# Side-chain replacements in a nanobody against an Erythrobacter DUF306 protein

The target is a DUF306 domain-containing protein from Erythrobacter, and the sequence used may be one domain of it.

Target sequence: MIGIAFLTLSAAAPPPFPSLAPSPTLEPEVENEIVVIGRQLRDWRGSWKLKDGAVVCKTRKSTGDKDIDAIGCDAMTSCMTPLVPEFVALEQMDLSRREMGNRLNAVLEQGNVGQCTFSRREEGIEALAAARRGDGS

The binder is a nanobody (VHH) of 117 residues, numbered sequentially along the chain rather than by an antibody scheme.

Starting sequence: QVQLQESGGGLVQAGGSLRLSCKASGITVESYKMTWYRQAPGKERELVALINVIDEIFTVDSVKGRFTISRDNVQNTVYLEMNNLKPEDTAVYYCNAKRFGRSVEYWGQGTQVTVSS

In silico complex, binder last:
């Protein structure tokens, strides 16, 4: 029968439920560090600009922790860099400040920059927490 | 053991309100991306709302302005406040906890919400 062969492909089914062993979720120390980093990153502020064909990010309100500040800027640069061709095209247009602002906002929205930075900051927090506490020593 | 326990579902008339709760044990909800999903009969499971570790919130357009997700870190509980309920909101609602980029993911058992016309 036609569709069944495709359903038996190995894409079936990791179980949705946890393993049999009572595992701590990547160790309590990592979990606690995620909370600490997350709370600090909530206060971070940064800005970006296009310079020489590249997105350049600067921390404007530091968390006091350079690794956490980098999460903010790395998310911003990585999410905006794919949009550089559109930023360059806008710079070459003779637009008023208001028109430039409107067009730029539309580019960012169409490029899903908000959703991208959302995900990248989560990824950065978890990676940093694991790096700081995952050695366990 | 990690458990996510949903509650607060039930039968409600259209236009009514419900508040769903997801009480967690064995994890700290503040360190997870917490998501409400729903699944209506014969349909695929769909995301409804989420809140992440830096308090960013996303809510799907079909429920925006009517549903609100929130987190109480002291009670280790996530809520879904549902207002102006419609028959198309009828579904089993599930709480989910996930870390980005990890295979570790936890699901609650679901709570039924039924909105009568």
């Amino acid at each position: 029968m036609i569709g069944i062969a495709f359903l038996t492909l190995s894409a079936a089914a990791p179980p949705p439920f946890p393993s049999l062993a009572p595992s701590p979720t990547l160790e309590p120390e990592v979990e606690n560090e995620i909370v600490v980093i997350g709370r600090q990153l909530r206060d971070w502020r940064g800005s970006w600009k296009l310079k020489d064909g590249a997105v350049v990010c600067k921390t404007r309100k530091s968390t006091g922790d350079k690794d956490i500040d980098a999460i903010g800027c790395d998310a911003m640069t990585s999410c905006m860099t794919p949009l550089v061709p559109e930023f360059v095209a806008l710079e070459q247009m003779d637009l008023s400040r208001r028109e430039m602002g409107n067009r730029l906002n539309a580019v960012l929205e169409q490029g899903n920059v908000g959703q991208c930075t959302f995900s990248r900051r989560e990824e950065g927090i978890e990676a940093l927490a694991a790096a700081r506490r995952g050695d366990g020593s | 053991q990690v458990q996510l326990q949903e509650s607060g579902g039930g039968l409600v008339q259209a236009g009514g309100s419900l508040r769903l709760s997801c009480k967690a044990s064995g994890i700290t909800v503040e360190s997870y991306k917490m998501t409400w999903y729903r699944q209506a009969p014969g349909k695929e499971r769909e995301l409804v709302a989420l809140i992440n570790v830096i308090d960013e919130i996303f809510t799907v357009d079909s429920v925006k302005g009517r549903f609100t997700i929130s987190r109480d870190n002291v009670q280790n509980t996530v809520y879904l406040e549902m207002n102006n309920l419609k028959p198309e909101d009828t579904a089993v609602y599930y709480c989910n906890a996930k870390r980005f980029g990890r295979s570790v993911e936890y699901w609650g058992q679901g709570t039924q919400v039924t909105v009568s016309s």

The site lies mainly on two helical stretches of the target, Glu27 to Arg42 and Phe118 to Ala127, which mix charged and hydrophobic side chains. All structures and binding outcomes here are computed, and none has been measured. Each design is made from the running best and ranked against it for predicted binding.

## 1. I54L

I54L, in CDR2, ranks better than the starting design and becomes the running best. Ile54 lies against target Gly38, Leu41 and Arg121. Leucine keeps these contacts and adds target Arg42 and Ile125, while binder Arg99 gains a salt bridge to target Glu126. Leucine branches farther from the backbone than isoleucine, which may help it fill the space between the helices.

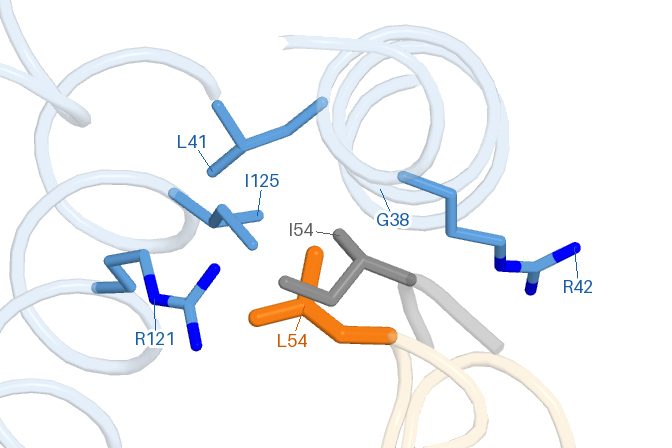
I54L with target Gly38, Leu41, Arg42, Arg121 and Ile125, showing the old side chain in gray, the new one in orange and target residues in blue. Each close-up shows one of several predicted models, with close polar atoms joined by dashes; the text counts only contacts that most of the models share.

## 2. F100M

The CDR3 replacement F100M also ranks better and is carried forward. Phe100 rests on target Ser119, Glu122 and Glu123, whereas methionine touches only Glu122. Both make a backbone hydrogen bond to target Glu126. Binder Gly101 adds another to that residue, and Arg99 loses its salt bridge there. The side-chain contacts do not explain the gain, although the loop backbone may settle more favorably.

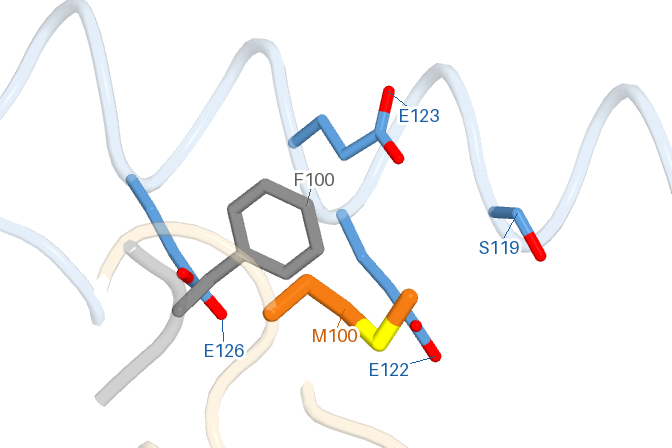
F100M with target Ser119, Glu122, Glu123 and Glu126.

## 3. D55W

With D55W in CDR2, the design ranks far worse and is dropped. Asp55 forms a salt bridge with target Arg42, which tryptophan can only lie against. The binder shifts, and its Glu30 salt bridge and Val53 backbone hydrogen bond to Arg42 disappear too. An unfavorable approach of binder Arg71 to Arg42 is relieved, but evidently without enough benefit. The aspartate probably anchors a network around this target arginine.

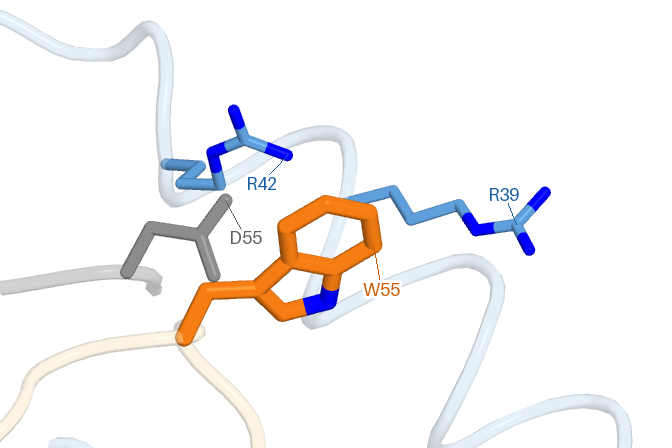
D55W with target Arg39 and Arg42.

## 4. L54M

L54M ranks worse, so leucine stays. Methionine retains target Gly38, Leu41, Arg121 and Ile125 but loses Arg42. In the shifted pose, binder Lys33 and Val53 gain packing against target Glu122 and Ile125, respectively, while binder Asn52 loses its hydrogen bond to Glu122. Since isoleucine also trails leucine, shape seems to matter here as well as hydrophobicity.

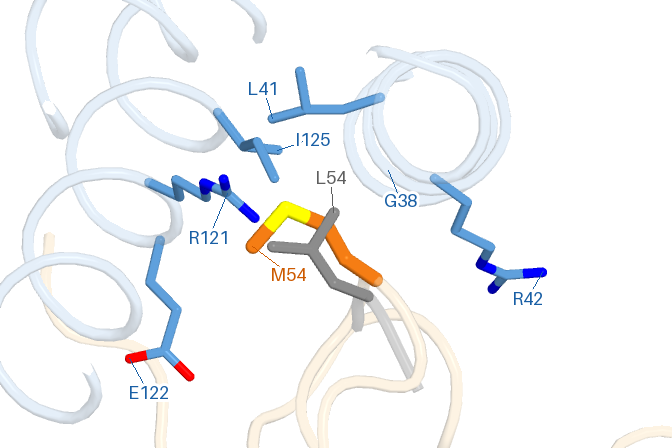
L54M with target Gly38, Leu41, Arg42, Arg121, Glu122 and Ile125.

## 5. S31A

S31A, in CDR1, ranks better and joins the running best. Binder Ser31 hydrogen-bonds to target Glu31 and touches target Ile34, while alanine packs against both. Binder Tyr32 now meets Glu31 as well, Arg99 trades its salt bridge with Glu31 for one with target Glu126, and Arg102 pairs with target Glu27. Binder Met100 loses its backbone bond to Glu126. A methyl group may suit the surface beside Ile34 better than a hydroxyl, though the rearranged neighbors could also contribute.

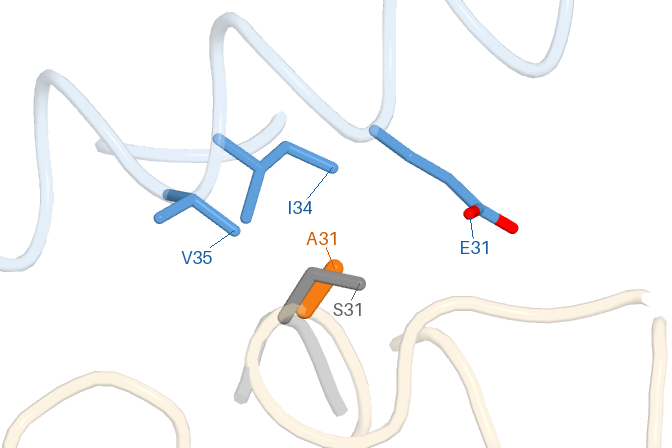
S31A with target Glu31, Ile34 and Val35.

## 6. N52S

Shortening this CDR2 side chain with N52S gives a design that ranks worse and is not kept. Asn52 both packs against and hydrogen-bonds to target Glu122. Serine touches target Phe118 instead, and the binder moves. Its hydroxyl probably cannot reach the glutamate from the position that suits the amide.

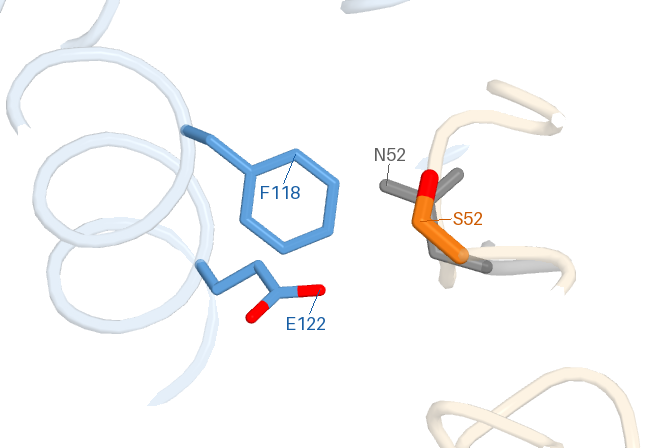
N52S with target Phe118 and Glu122, the old binder overlaid on the new pose.

## 7. M100R

M100R ranks about the same as the running best, which keeps methionine. Arginine preserves the packing on target Glu122 and adds a salt bridge to target Glu123 and a backbone hydrogen bond to target Glu126. Binder Gly101 also bonds to Glu126, while Arg99 exchanges its salt bridge there for packing. A positive charge complements this acidic patch, but the gains may be offset by that exchange or by the cost of displacing water.

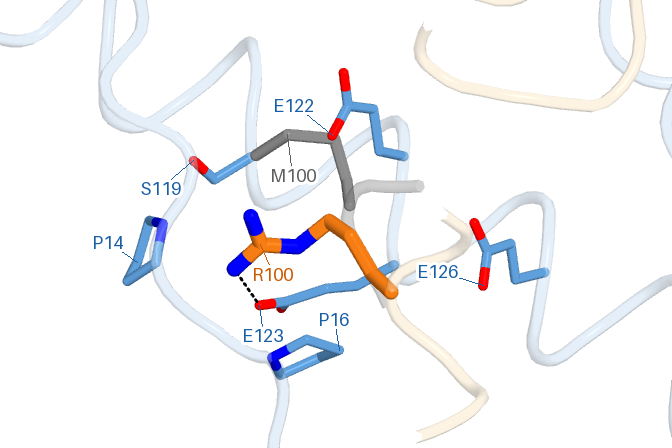
M100R with target Ser119, Glu122, Glu123 and Glu126 among the residues drawn.

## 8. R99K

Although it conserves charge, R99K in CDR3 ranks worse and is discarded. Arg99 forms salt bridges with target Glu27 and Glu126 and lies on target Ile34. Lysine merely packs against target Leu26 and Glu126, the pose changes, and binder Arg102 loses its own bridge to Glu27. Arginine's longer reach and broad guanidinium group probably help it engage both helices.

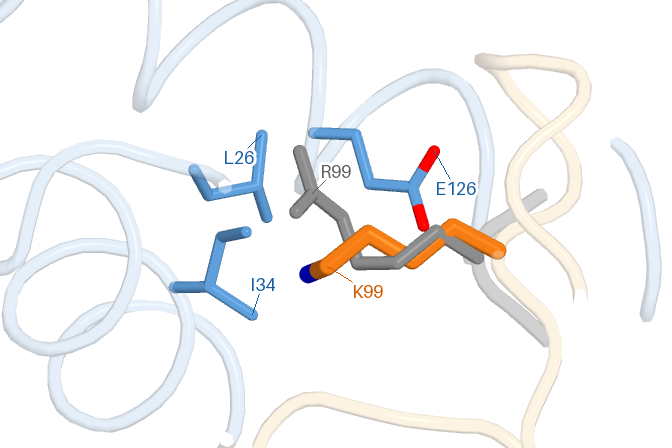
R99K with target Leu26, Ile34 and Glu126, the old binder overlaid on the new pose.

## 9. E30D+N52M

The pair E30D+N52M ranks far worse, and neither replacement is retained. In the running best, binder Glu30 in CDR1 rests on target Val35 and forms salt bridges with target Arg39 and Arg42, while Asn52 hydrogen-bonds to target Glu122. The new complex is too uncertain for contacts to be assigned. Aspartate shortens the acid's reach and methionine removes the amide, so either or both could be responsible.

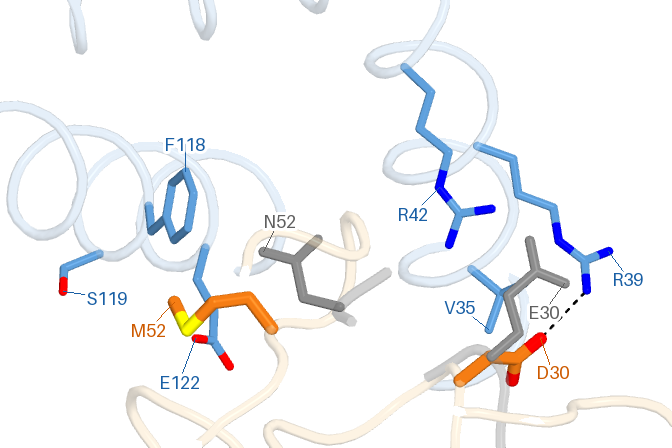
E30D+N52M with target Val35, Arg39, Arg42, Phe118, Ser119 and Glu122.

## 10. M100H

M100H leaves the ranking essentially unchanged, and methionine stays. Histidine extends the packing from target Glu122 to Ser119 and Glu123, and binder Arg99 gains contact with target Glu126. These are the residues the original phenylalanine covers, so wider coverage alone appears to bring no advantage. The position seems to accept varied side chains.

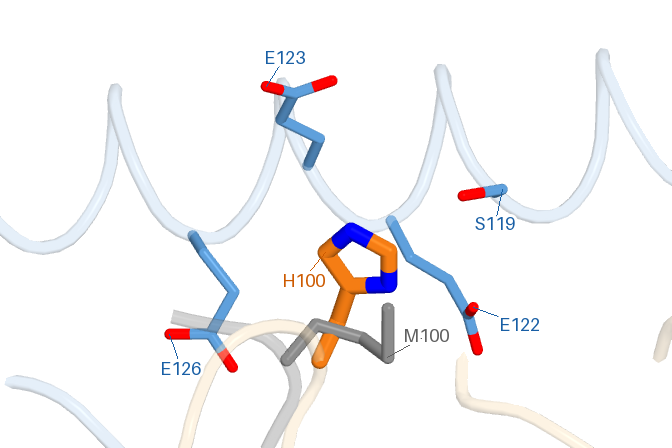
M100H with target Ser119, Glu122, Glu123 and Glu126.

## 11. N52R

The design carrying N52R ranks worse and is set aside. Arginine turns the hydrogen bond with target Glu122 into a salt bridge, but binder Lys33 loses its bridge to that glutamate and binder Glu56 loses its bridge to target Arg121. The binder repositions, bringing its Arg45, Tyr94 and Trp107 against target Phe17. With serine also ranking worse, the position appears to need a polar group of about asparagine's size.

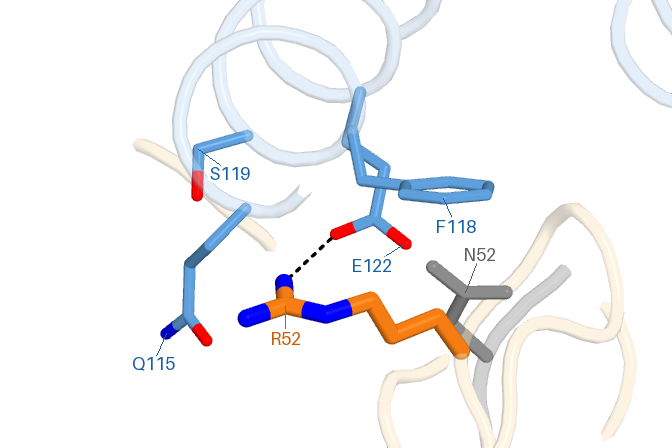
N52R with target Gln115, Phe118, Ser119 and Glu122, the old binder overlaid on the new pose.

## 12. R102K

R102K, in CDR3, ranks level with the running best and is not adopted. Arg102 touches target Ala21 and pairs with target Glu27, whereas lysine only grazes target Glu126. The pose shifts, and binder Tyr94 meets target Pro14. The contacts of Arg102 therefore seem to contribute little to predicted binding.

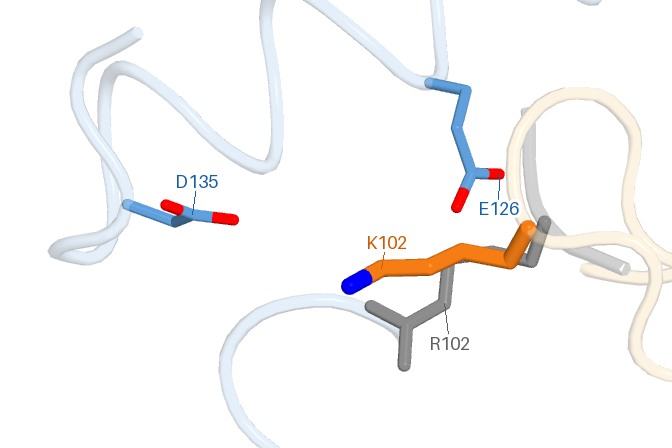
R102K with target Glu126 and Asp135, the old binder overlaid on the new pose.

## 13. K33R+G101L

Together, K33R+G101L rank better, and both enter the running best. In CDR1, Arg33 keeps the salt bridge that lysine makes with target Glu122. In CDR3, Gly101 hardly reaches target Glu126, but leucine packs against target Glu123, Glu126 and Ala127 and makes a backbone hydrogen bond to Glu126. Binder Met100 regains its backbone bond to Glu126, and Arg99 switches from a salt bridge to packing there. Covering more of the helix is a plausible benefit, but neither replacement is tested alone, so the gain belongs to the pair.

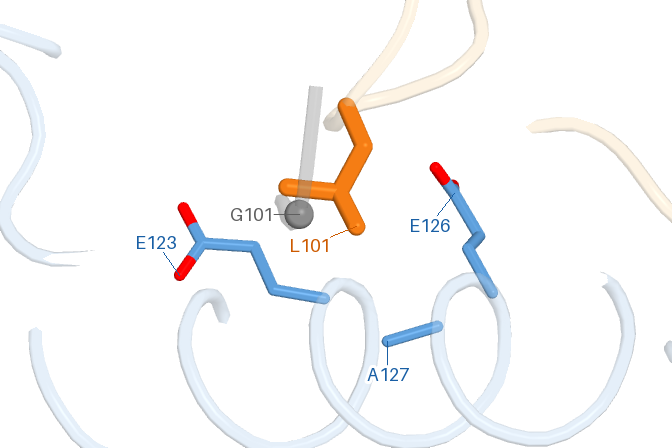
G101L with target Glu123, Glu126 and Ala127.

## 14. E56R

The CDR2 charge reversal E56R ranks about the same, so glutamate remains. Glu56 lies on target Phe118 and forms a salt bridge with target Arg121. Arginine keeps the Phe118 contact but puts a positive charge near Arg121. As the binder shifts, its Arg33 gains contact with Phe118, and its Arg99 and Arg102 both lose their bridges to target Glu27. The tolerance suggests that none of the lost bridges is essential.

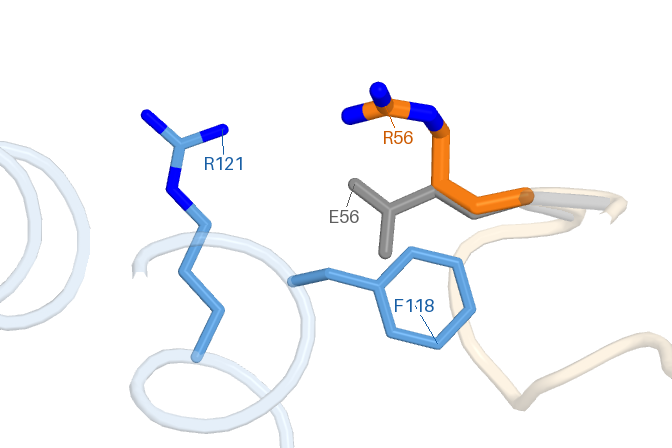
E56R with target Phe118 and Arg121.

## 15. E56Q

E56Q likewise ranks neither better nor worse and is not carried forward. Glutamine loses the salt bridge to target Arg121 and still rests on target Phe118. Acidic, basic and neutral side chains all keep this contact and rank alike, which suggests that any contribution comes from packing more than from charge.

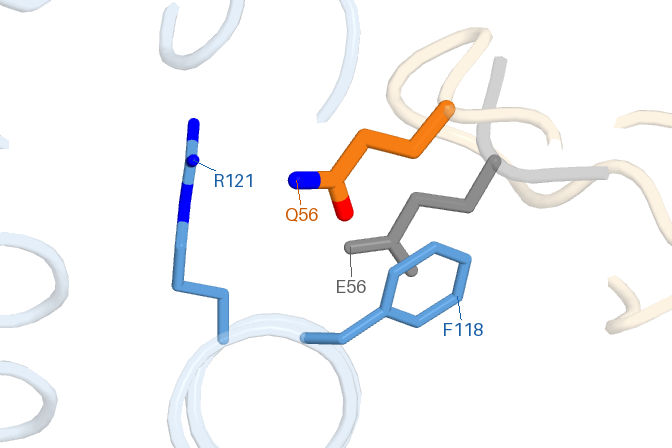
E56Q with target Phe118 and Arg121.

## 16. R33S

R33S ranks worse, and arginine is retained. The salt bridge to target Glu122 gives way to a marginal contact, the binder moves, and its Asn52 loses the hydrogen bond to the same glutamate. A long basic side chain probably steadies this cluster, although the result does not show whether arginine outperforms the original lysine.

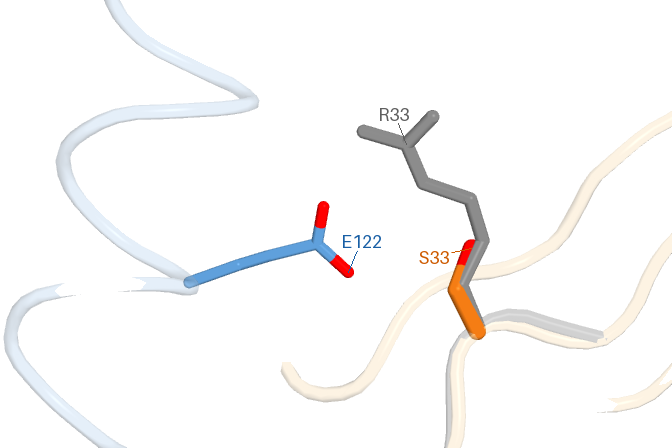
R33S with target Glu122, the old binder overlaid on the new pose.

## 17. R102F

With R102F the ranking barely moves, and the running best stands. The salt bridge to target Glu27 disappears, and phenylalanine finds no lasting contact with the target. As with lysine, losing the bridge has no evident cost, which suggests that this position is peripheral.

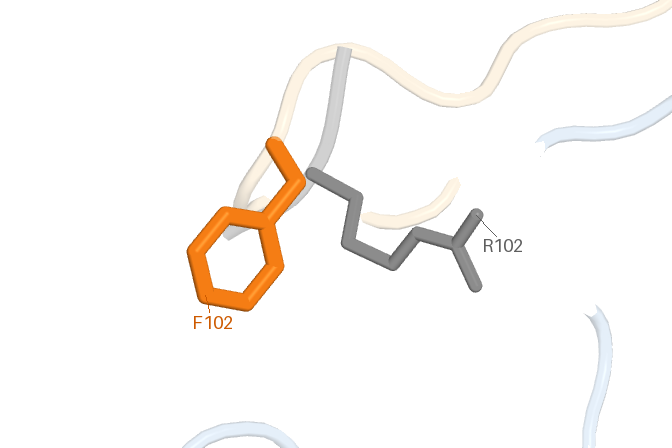
R102F with the old binder overlaid on the new pose and no target residue near enough to draw.

## The best design and what the target favors

The best design overall is design 13, which carries S31A+K33R+I54L+F100M+G101L. It ranks far better than the start for predicted binding, and its interface is modelled with confidence.

Final sequence: QVQLQESGGGLVQAGGSLRLSCKASGITVEAYRMTWYRQAPGKERELVALINVLDEIFTVDSVKGRFTISRDNVQNTVYLEMNNLKPEDTAVYYCNAKRMLRSVEYWGQGTQVTVSS

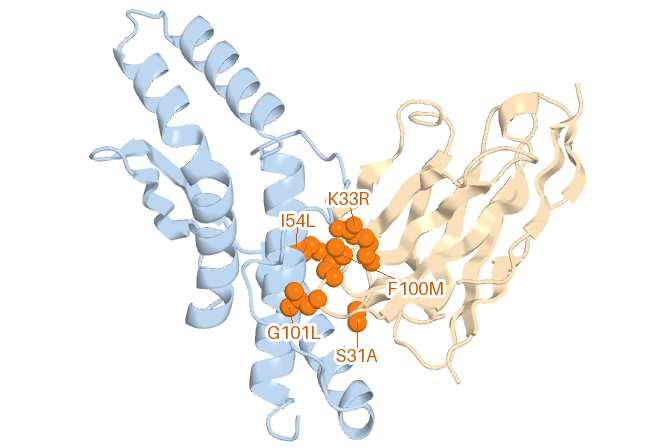
The final complex, with the target in pale blue, the binder in pale orange and side chains that differ from the start as orange spheres.

The predictions favor a hydrophobic contact between the two helices, flanked by polar anchors. Binder position 54 prefers leucine to isoleucine or methionine against target Gly38, Leu41 and Ile125. On one side, target Arg42 is met by binder Asp55 and Glu30, though Glu30 is never varied alone. On the other, target Glu122 is best served by asparagine at binder position 52 and a long basic residue at 33.

The models also favor alanine over serine at binder position 31 and arginine over lysine at 99, both beside target Ile34. Leucine at binder position 101, supported only in combination with Arg33, covers the helix around target Glu126. Binder position 100 prefers methionine to phenylalanine but accepts arginine or histidine, and positions 56 and 102 tolerate each replacement tried.

The changes predicted to cost most are tryptophan at binder position 55 and the E30D+N52M pair. Serine or arginine at 52 and serine at 33 are also best avoided. A new salt bridge is no guarantee of better predicted binding, especially when it displaces existing ones.